# A nanobody against SpoIIAA-like from Lachnospiraceae

SpoIIAA-like target: MKIIPKEDLIVRESMSLFFGGGEIWFEQLDALSIHKDIILDKFMKDMETIKRPSSPALIGINLDETFVNKEIADTIISNLSQASQFVRKVVFVGLDSKGKKQMKKSIDNNLVPIRFVYTFINDYELAKEWLVNIE

Starting nanobody, numbered sequentially: DVQLVESGGGLVQPGGSLRLSCAASGDISSLNYVGWYRQAPGKQRELVATIQSYGVANYADSVKGRFTISRDNAKNTVYLQMNSLRPEDTAVYYCNAIKITAREGHTDYWGQGTLVTVSS

Co-folded model of the target and the binder:
């Protein structure tokens, strides 16, 4: 896991976009390294947008080059599960094996059932293709 | 379409035990979650326990150590074993199941509820 100093961080805007006949939300939490407070603050702010009725229910969460510990995984999963009316599919992008294990633990241990289909895909274009696939 | 039928509710003294059953009309192995909610008079419905298709169970803090959720796939039934019952456990208990698909997102199924009264 690369450590990026706070002064070198580029915090990217999340956005909705159309891909392959579907609208998706791409949550940009990538390249935030070990900076937990920045990661959590950005995600919580963006959750306000995700919870709007006009926002897409197909969500890519980009976590490439971002360290995902228990607190980060639990925050992501608890908020997505509580927002179930706004979330149908989630792809987690860029997680290493430790991050995937942590995310899966958080899913398994969350009291509120998740109500979305999820997977892990590291290639951004394949992730977008998976999101818009209704099969 | 899945139908859920609860049974096993009744009147029990504090400290007693009950086992609730949730029988499903369809194959419960195809349901991502099966669980129990409860609603006391004048209160909002609250989640009590869930069990995933892979057997992972989760519990509300108020029932941990006293309640156990389990599943019997051969009987298409999920159970809630309730031990050390307290008056605050008095509620209508509802079985819930969740089916998740990529096409439709999720579908929730609900039973009609079974009353549990914990009273002297």
């Amino acid at each position: 896991m690369k450590i990026i100093p706070k002064e070198d961080l580029i915090v990217r805007e999340s956005m909705s976009l159309f891909f392959g006949g579907g609208e998706i939300w791409f949550e940009q939490l990538d390249a935030l390294s070990i900076h937990k407070d920045i990661i959590l603050d950005k995600f919580m702010k963006d959750m306000e947008t995700i919870k709007r009725p006009s926002s897409p229910a197909l969500i890519g969460i980009n976590l490439d080059e971002t360290f995902v510990n228990k607190e980060i995984a639990d925050t992501i999963i608890s908020n997505l599960s509580q927002a179930s009316q706004f979330v149908r599919k989630v792809v987690f992008v860029g997680l290493d094996s430790k991050g995937k294990k942590q995310m899966k633990k958080s899913i398994d241990n969350n009291l509120v059932p998740i109500r979305f289909v999820y997977t892990f895909i590291n290639d951004y274009e394949l992730a977008k293709e998976w999101l818009v696939n209704i099969e | 379409d899945v139908q859920l039928v609860e049974s096993g509710g009744g009147l029990v003294q504090p400290g007693g035990s009950l086992r609730l059953s949730c029988a499903a009309s369809g194959d419960i192995s195809s349901l991502n979650y099966v669980g129990w909610y409860r609603q006391a008079p004048g209160k909002q419905r609250e989640l009590v326990a869930t069990i995933q298709s892979y057997g992972v169970a989760n519990y509300a803090d108020s029932v941990k150590g006293r309640f156990t959720i389990s599943r019997d796939n051969a009987k298409n039934t999920v159970y809630l074993q309730m031990n050390s019952l307290r008056p605050e456990d008095t509620a209508v208990y509802y079985c819930n199941a969740i089916k998740i698909t990529a096409r439709e997102g999720h579908t929730d199924y609900w039973g009609q509820g079974t009353l549990v009264t914990v009273s002297s």

All structures and binding outcomes here are computed predictions, not measurements.

## Round 1: Y to E at position 33, R to N at position 103

The binder's Y33 (CDR1) packs against target P113 and I114 and hydrogen-bonds to the I114 backbone. Its R103 (CDR3) grazes target I134.

Prediction: probably a far worse binder, so both swaps are dropped. No reliable pose emerges. A charge replacing the ring beside nonpolar residues is the likelier cause, though neither swap is isolated.

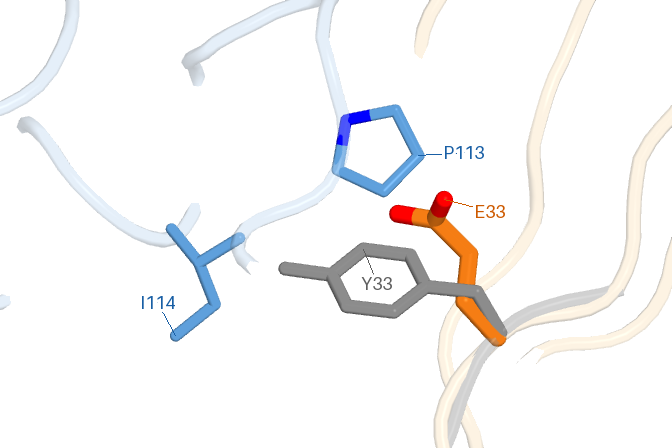
Y to E at position 33, overlaid on the earlier pose near target P113 and I114, with the old side chain gray, the new orange and the target blue. Throughout, dashed lines are the polar contacts of just the one model drawn; the discussion ignores those that don't recur across predictions.

## Round 2: L to F at position 31, E to D at position 104

The binder's L31 (CDR1) has no lasting contact, and its E104 (CDR3) brushes target R88.

The predicted verdict is essentially unchanged binding, and neither swap is kept. Neither new residue holds a contact, suggesting that both lie outside the working interface.

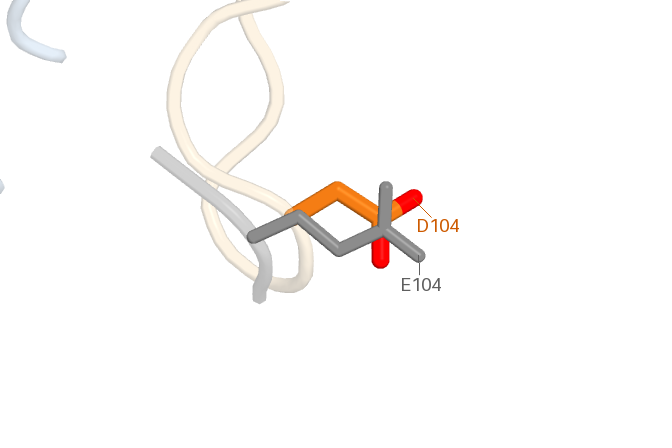
E to D at position 104, with no target residue close enough to draw.

## Round 3: Y to H at position 33, T to V at position 50, R to M at position 103

The binder's Y33 and T50 (CDR2) both rest on target P113, Y33 also engages I114, and R103 skims I134.

Should these swaps be made, recognition is expected to deteriorate, so they are discarded. H33 keeps the backbone bond but stops packing on I114, V50 still meets P113, and M103 grazes target R88 and I134. The smaller ring may cover too little, but blame cannot be assigned.

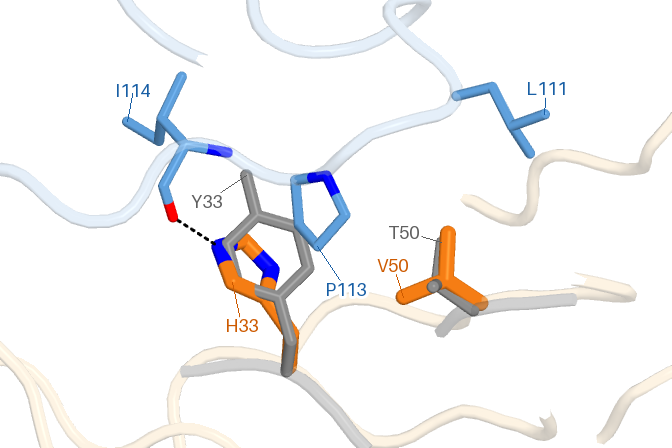
Y to H at position 33 and T to V at position 50, with target L111, P113 and I114.

## Round 4: I to V at position 100

The binder's I100 (CDR3) lies against target R115, F116 and V117.

Prediction: probably a better binder, and it becomes the current lead. V100 touches the same three residues, so contacts do not explain the gain. One carbon fewer may simply fit more comfortably.

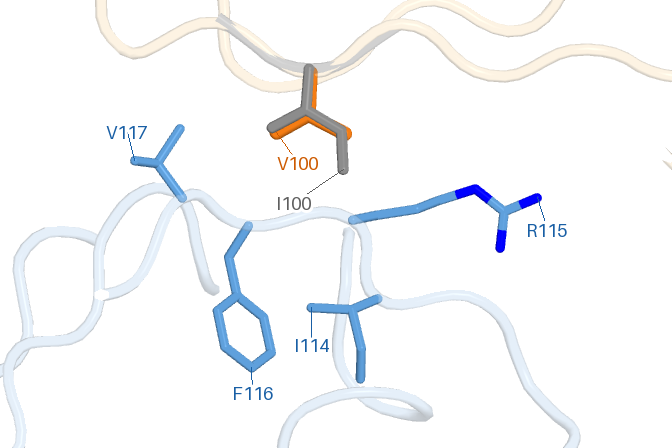
I to V at position 100, with target R115, F116 and V117.

## Round 5: N to R at position 58, G to Y at position 105

The binder's N58 (CDR2) bonds to the backbone of target D108 and packs on N109 and L111. Its G105 (CDR3) just reaches target R88.

The predicted verdict is sharply reduced binding, and the lead stands. R58 adds a hydrogen bond to N109 and Y105 packs on R88, but binder V56 loses target D108. The long arginine may displace CDR2, although either swap could be responsible.

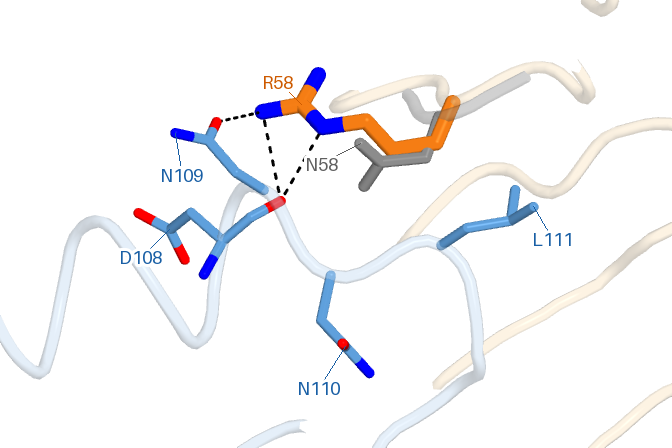
N to R at position 58, with target D108, N109 and L111.

## Round 6: I to D at position 98

The binder's I98 (CDR3) packs against target P113 and R115.

With this swap, recognition is expected to deteriorate severely, so it is dropped. The model finds no dependable pose. Despite the nearby arginine, burying a carboxylate against proline probably costs more than charge pairing could return.

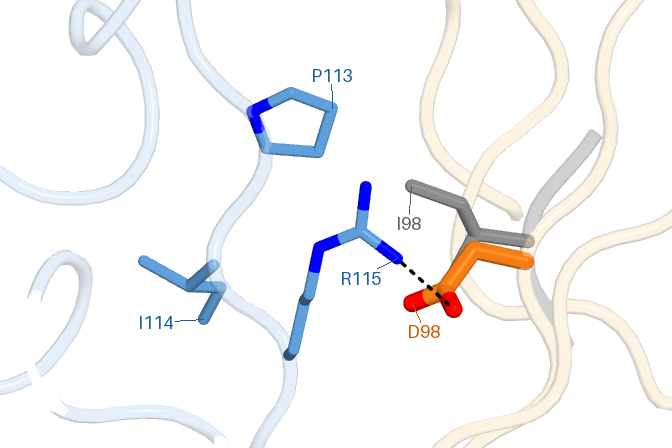
I to D at position 98, with target P113, I114 and R115.

## Round 7: T to V at position 50, D to T at position 108

The binder's T50 touches target P113, and the binder's own D108 (CDR3) forms a salt bridge with target R115.

Prediction: probably a far worse binder, and neither swap stays. The pose becomes uncertain. V50 still allowed a pose in round 3, so suspicion falls on the missing salt bridge.

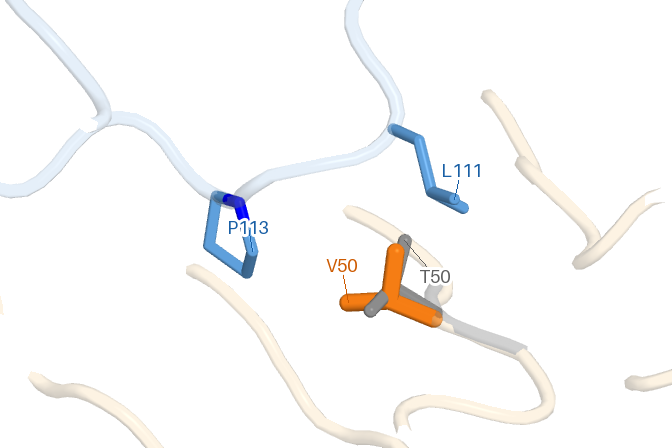
T to V at position 50, overlaid on the earlier pose near target L111 and P113.

## Round 8: G to W at position 105, H to Y at position 106

In CDR3, G105 lightly touches target R88, and H106 leans on target R115.

The predicted verdict is improved binding, and both swaps enter the current lead. W105 spreads over target A57, Q85, V87 and R88 and bonds to the V87 backbone. Y106 adds target S84, and the backbones of binder A102 and R103 now bond to R88. Together, the rings seem to anchor the loop on a previously underused patch.

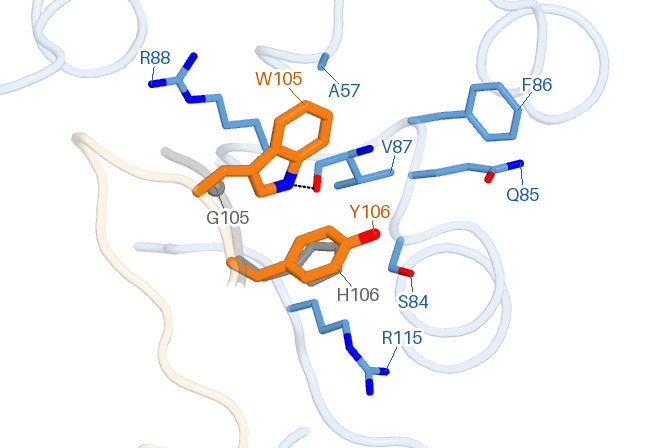
G to W at position 105 and H to Y at position 106, with target A57, S84, Q85, V87, R88 and R115.

## Round 9: Y to N at position 54, Y to Q at position 106

The binder's Y54 (CDR2) packs on and hydrogen-bonds to target D108. Its Y106 contacts target S84 and R115.

Should both be swapped, recognition is expected to deteriorate steeply, so the tyrosines stay. N54 hardly reaches D108, Q106 trades its packing for an S84 backbone bond, and binder W105 loses its bond to target V87. The amides probably cannot replace the rings' broad surfaces.

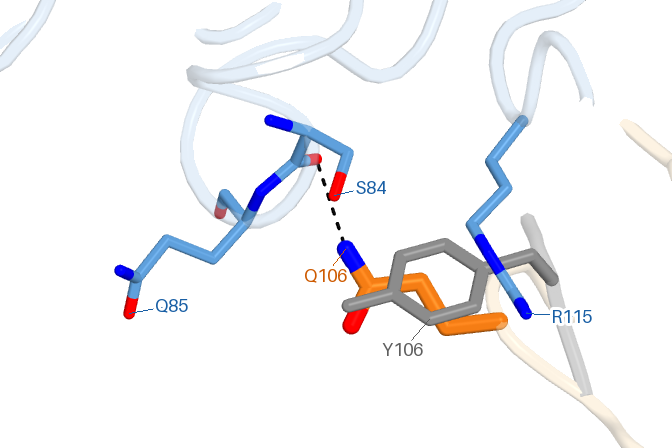
Y to Q at position 106, with target S84, Q85 and R115.

## Round 10: Q to H at position 52, V to Q at position 100

The binder's Q52 (CDR2) bonds to the backbone of target D108, while V100 sits against target R115 through V117.

Prediction: probably a worse binder, and the pair is discarded. H52 keeps the bond, but Q100 only grazes V117. The pose shifts, adding some contacts while breaking the CDR3 backbone bonds to target R88. A longer, polar residue at 100 plausibly unseats the loop.

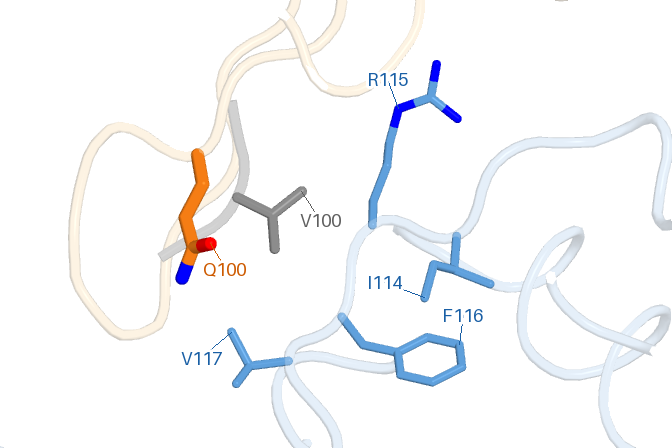
V to Q at position 100, with target R115, F116 and V117.

## Round 11: Y to N at position 54, V to I at position 100, W to G at position 105

The binder's Y54 holds target D108, V100 meets target R115 through V117, and W105 covers target A57, Q85, V87 and R88.

The predicted verdict is reduced binding, leaving the lead unchanged. I100 keeps its partners, but N54 and G105 make only glancing contact, and the CDR3 backbone bonds to R88 vanish. Losing two rings and undoing round 4 may all contribute.

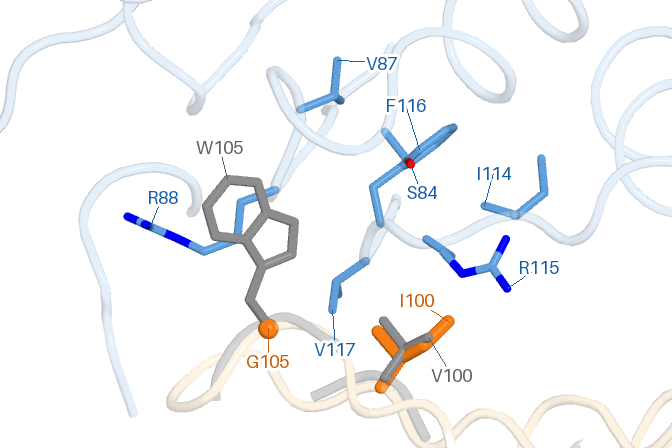
V to I at position 100 and W to G at position 105, with target V87, R88, R115, F116 and V117.

## Round 12: Q to A at position 52, Y to P at position 54, I to Y at position 98

The binder's Q52 and Y54 both bond to target D108, and I98 packs on target P113 and R115.

With these swaps, recognition is expected to deteriorate greatly, and none is kept. A52 and P54 let go of the target. Y98 bonds to the backbone of target P113 and I114, while binder Y33 loses its I114 bond. CDR2 is stripped of contacts, and the new ring may compete with Y33.

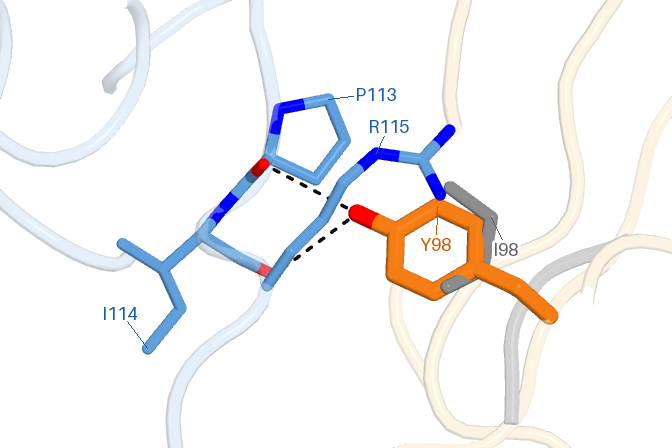
I to Y at position 98, with target P113, I114 and R115.

## Round 13: Y to E at position 59

The binder's Y59 (CDR2) only brushes target L111.

Prediction: probably a neutral change, and it is not adopted. E59 remains peripheral, which may explain the tolerance. Binder framework residue L47 gains target V112 and binder T50 bonds to the L111 backbone, without evident benefit.

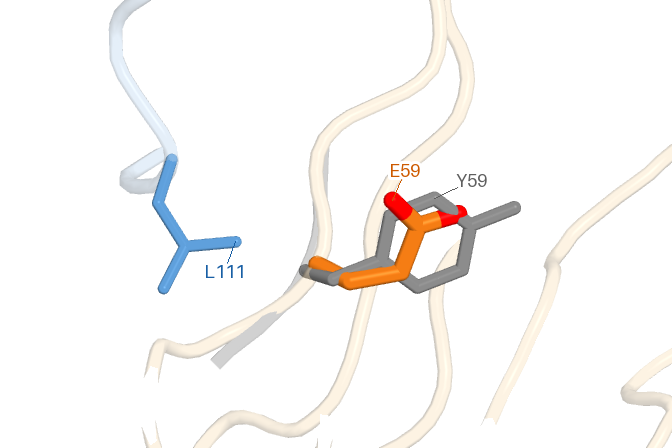
Y to E at position 59, with target L111.

## Round 14: Q to K at position 52, Y to E at position 59, I to V at position 98

The binder's Q52 bonds to the backbone of target D108, Y59 skims target L111, and I98 rests on target P113 and R115.

The predicted verdict is improved binding, and all three join the current lead. K52 packs on D108 and bonds to the backbones of target D108 and N110, probably because its amine suits carbonyls near a helix end. V98 keeps both partners, and round 13's extra contacts return. Since E59 alone was neutral, the gain likely involves K52, V98 or both.

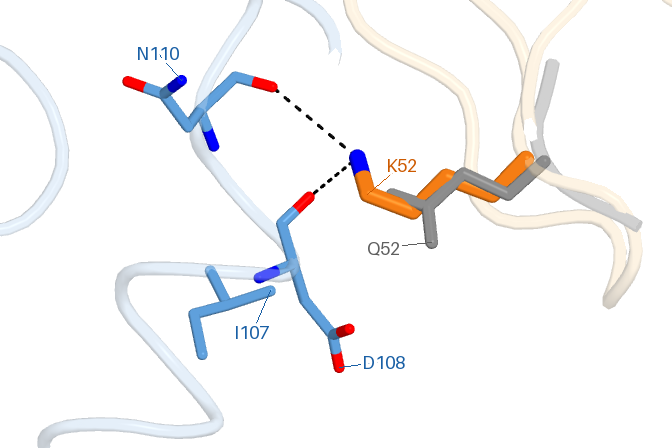
Q to K at position 52, with target I107, D108 and N110.

## Round 15: T to L at position 50, A to G at position 102

The binder's T50 bonds to the backbone of target L111 and packs on P113. The backbone of its A102 (CDR3) bonds to target R88.

Should these swaps be made, recognition is expected to deteriorate badly, so both are dropped. G102 keeps its bond, but L50 offers only packing. Binder L47 loses target V112, and binder N58 and W105 lose backbone bonds to target D108 and R115, respectively. Leucine may crowd its neighbors, while glycine may loosen CDR3.

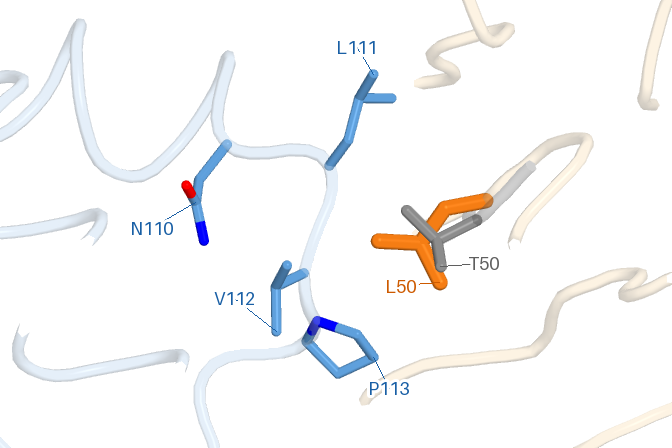
T to L at position 50, with target L111, V112 and P113.

## Round 16: Y to I at position 106

The binder's Y106 spans target S84 and R115.

Prediction: probably a far worse binder, so tyrosine stays. I106 touches only R115, and binder W105 loses its backbone bonds to target V87 and R115. As round 9 suggested, the tyrosine seems to brace the neighboring tryptophan.

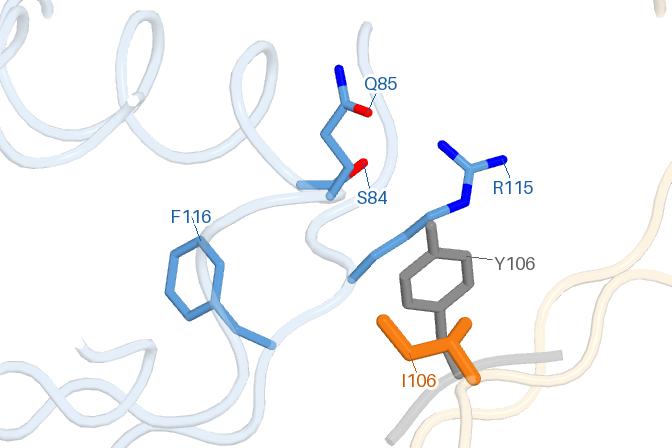
Y to I at position 106, with target S84 and R115.

## Round 17: E to Y at position 59, W to G at position 105

The binder's E59 grazes target L111. Its W105 covers target A57, Q85, V87 and R88 and bonds to the V87 and R115 backbones.

The predicted verdict is reduced binding, and the lead holds. Y59 stays marginal, and G105 scarcely reaches R88. Position 59 mattered little in round 13, so the lost tryptophan is the probable cause.

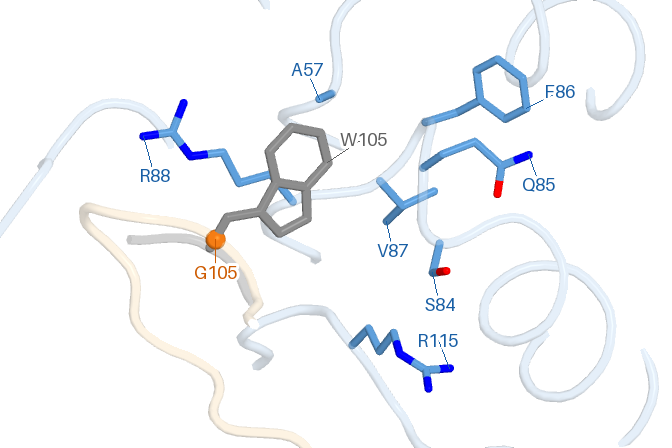
W to G at position 105, with target A57, Q85, V87, R88 and R115.

## Round 18: D to Q at position 108

The binder's D108 makes a salt bridge to target R115.

With this swap, recognition is expected to deteriorate sharply, and it is discarded. Binder Q108 and Y37 both hydrogen-bond to R115, but binder V98 loses its packing there. Together with round 7, this suggests that neutral bonds cannot replace the charge pair.

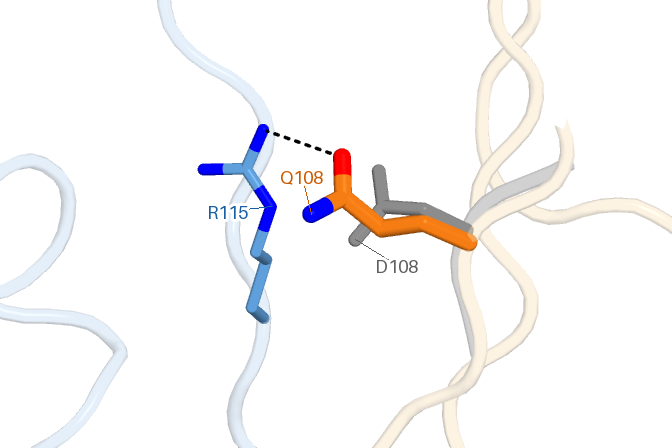
D to Q at position 108, with target R115.

## What this target wants from a binder

The best design comes from round 14 and carries K52, E59, V98, V100, W105 and Y106. It has a confident modelled interface and is predicted to bind far better than the start.

Final sequence: DVQLVESGGGLVQPGGSLRLSCAASGDISSLNYVGWYRQAPGKQRELVATIKSYGVANEADSVKGRFTISRDNAKNTVYLQMNSLRPEDTAVYYCNAVKVTAREWYTDYWGQGTLVTVSS

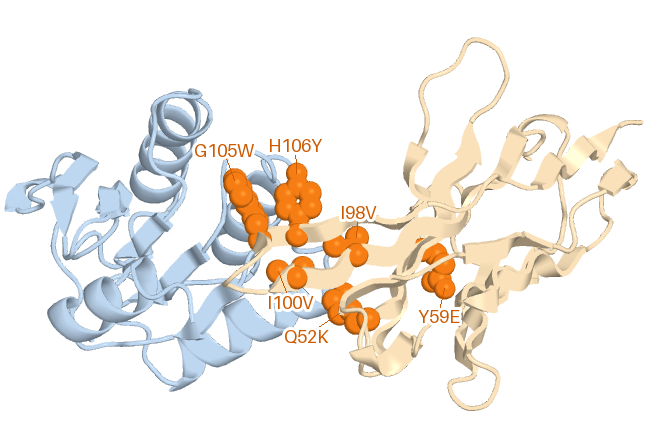
The final complex, with the target pale blue, the binder pale orange and the changed side chains as orange spheres.

Around target P113 to F116, the predictions favor binder Y33, compact nonpolar residues at 98 and 100, and an acidic residue at 108 to pair with target R115. They also favor aromatic rings at binder 105 and 106, covering target A57 and S84 to R88 while the CDR3 backbone bonds to R88.

Along target D108 to L111, they favor hydrogen-bond donors at binder T50, K52, Y54 and N58, though this evidence comes from combined swaps. Binder positions 31, 59 and 104 appear tolerant.

The predictions argue against an acidic residue at binder 98, neutralizing 108, or removing the rings at 105 and 106. More tentatively, they disfavor replacing Y33, adding bulk at 50 or 58, and placing a polar residue at 100.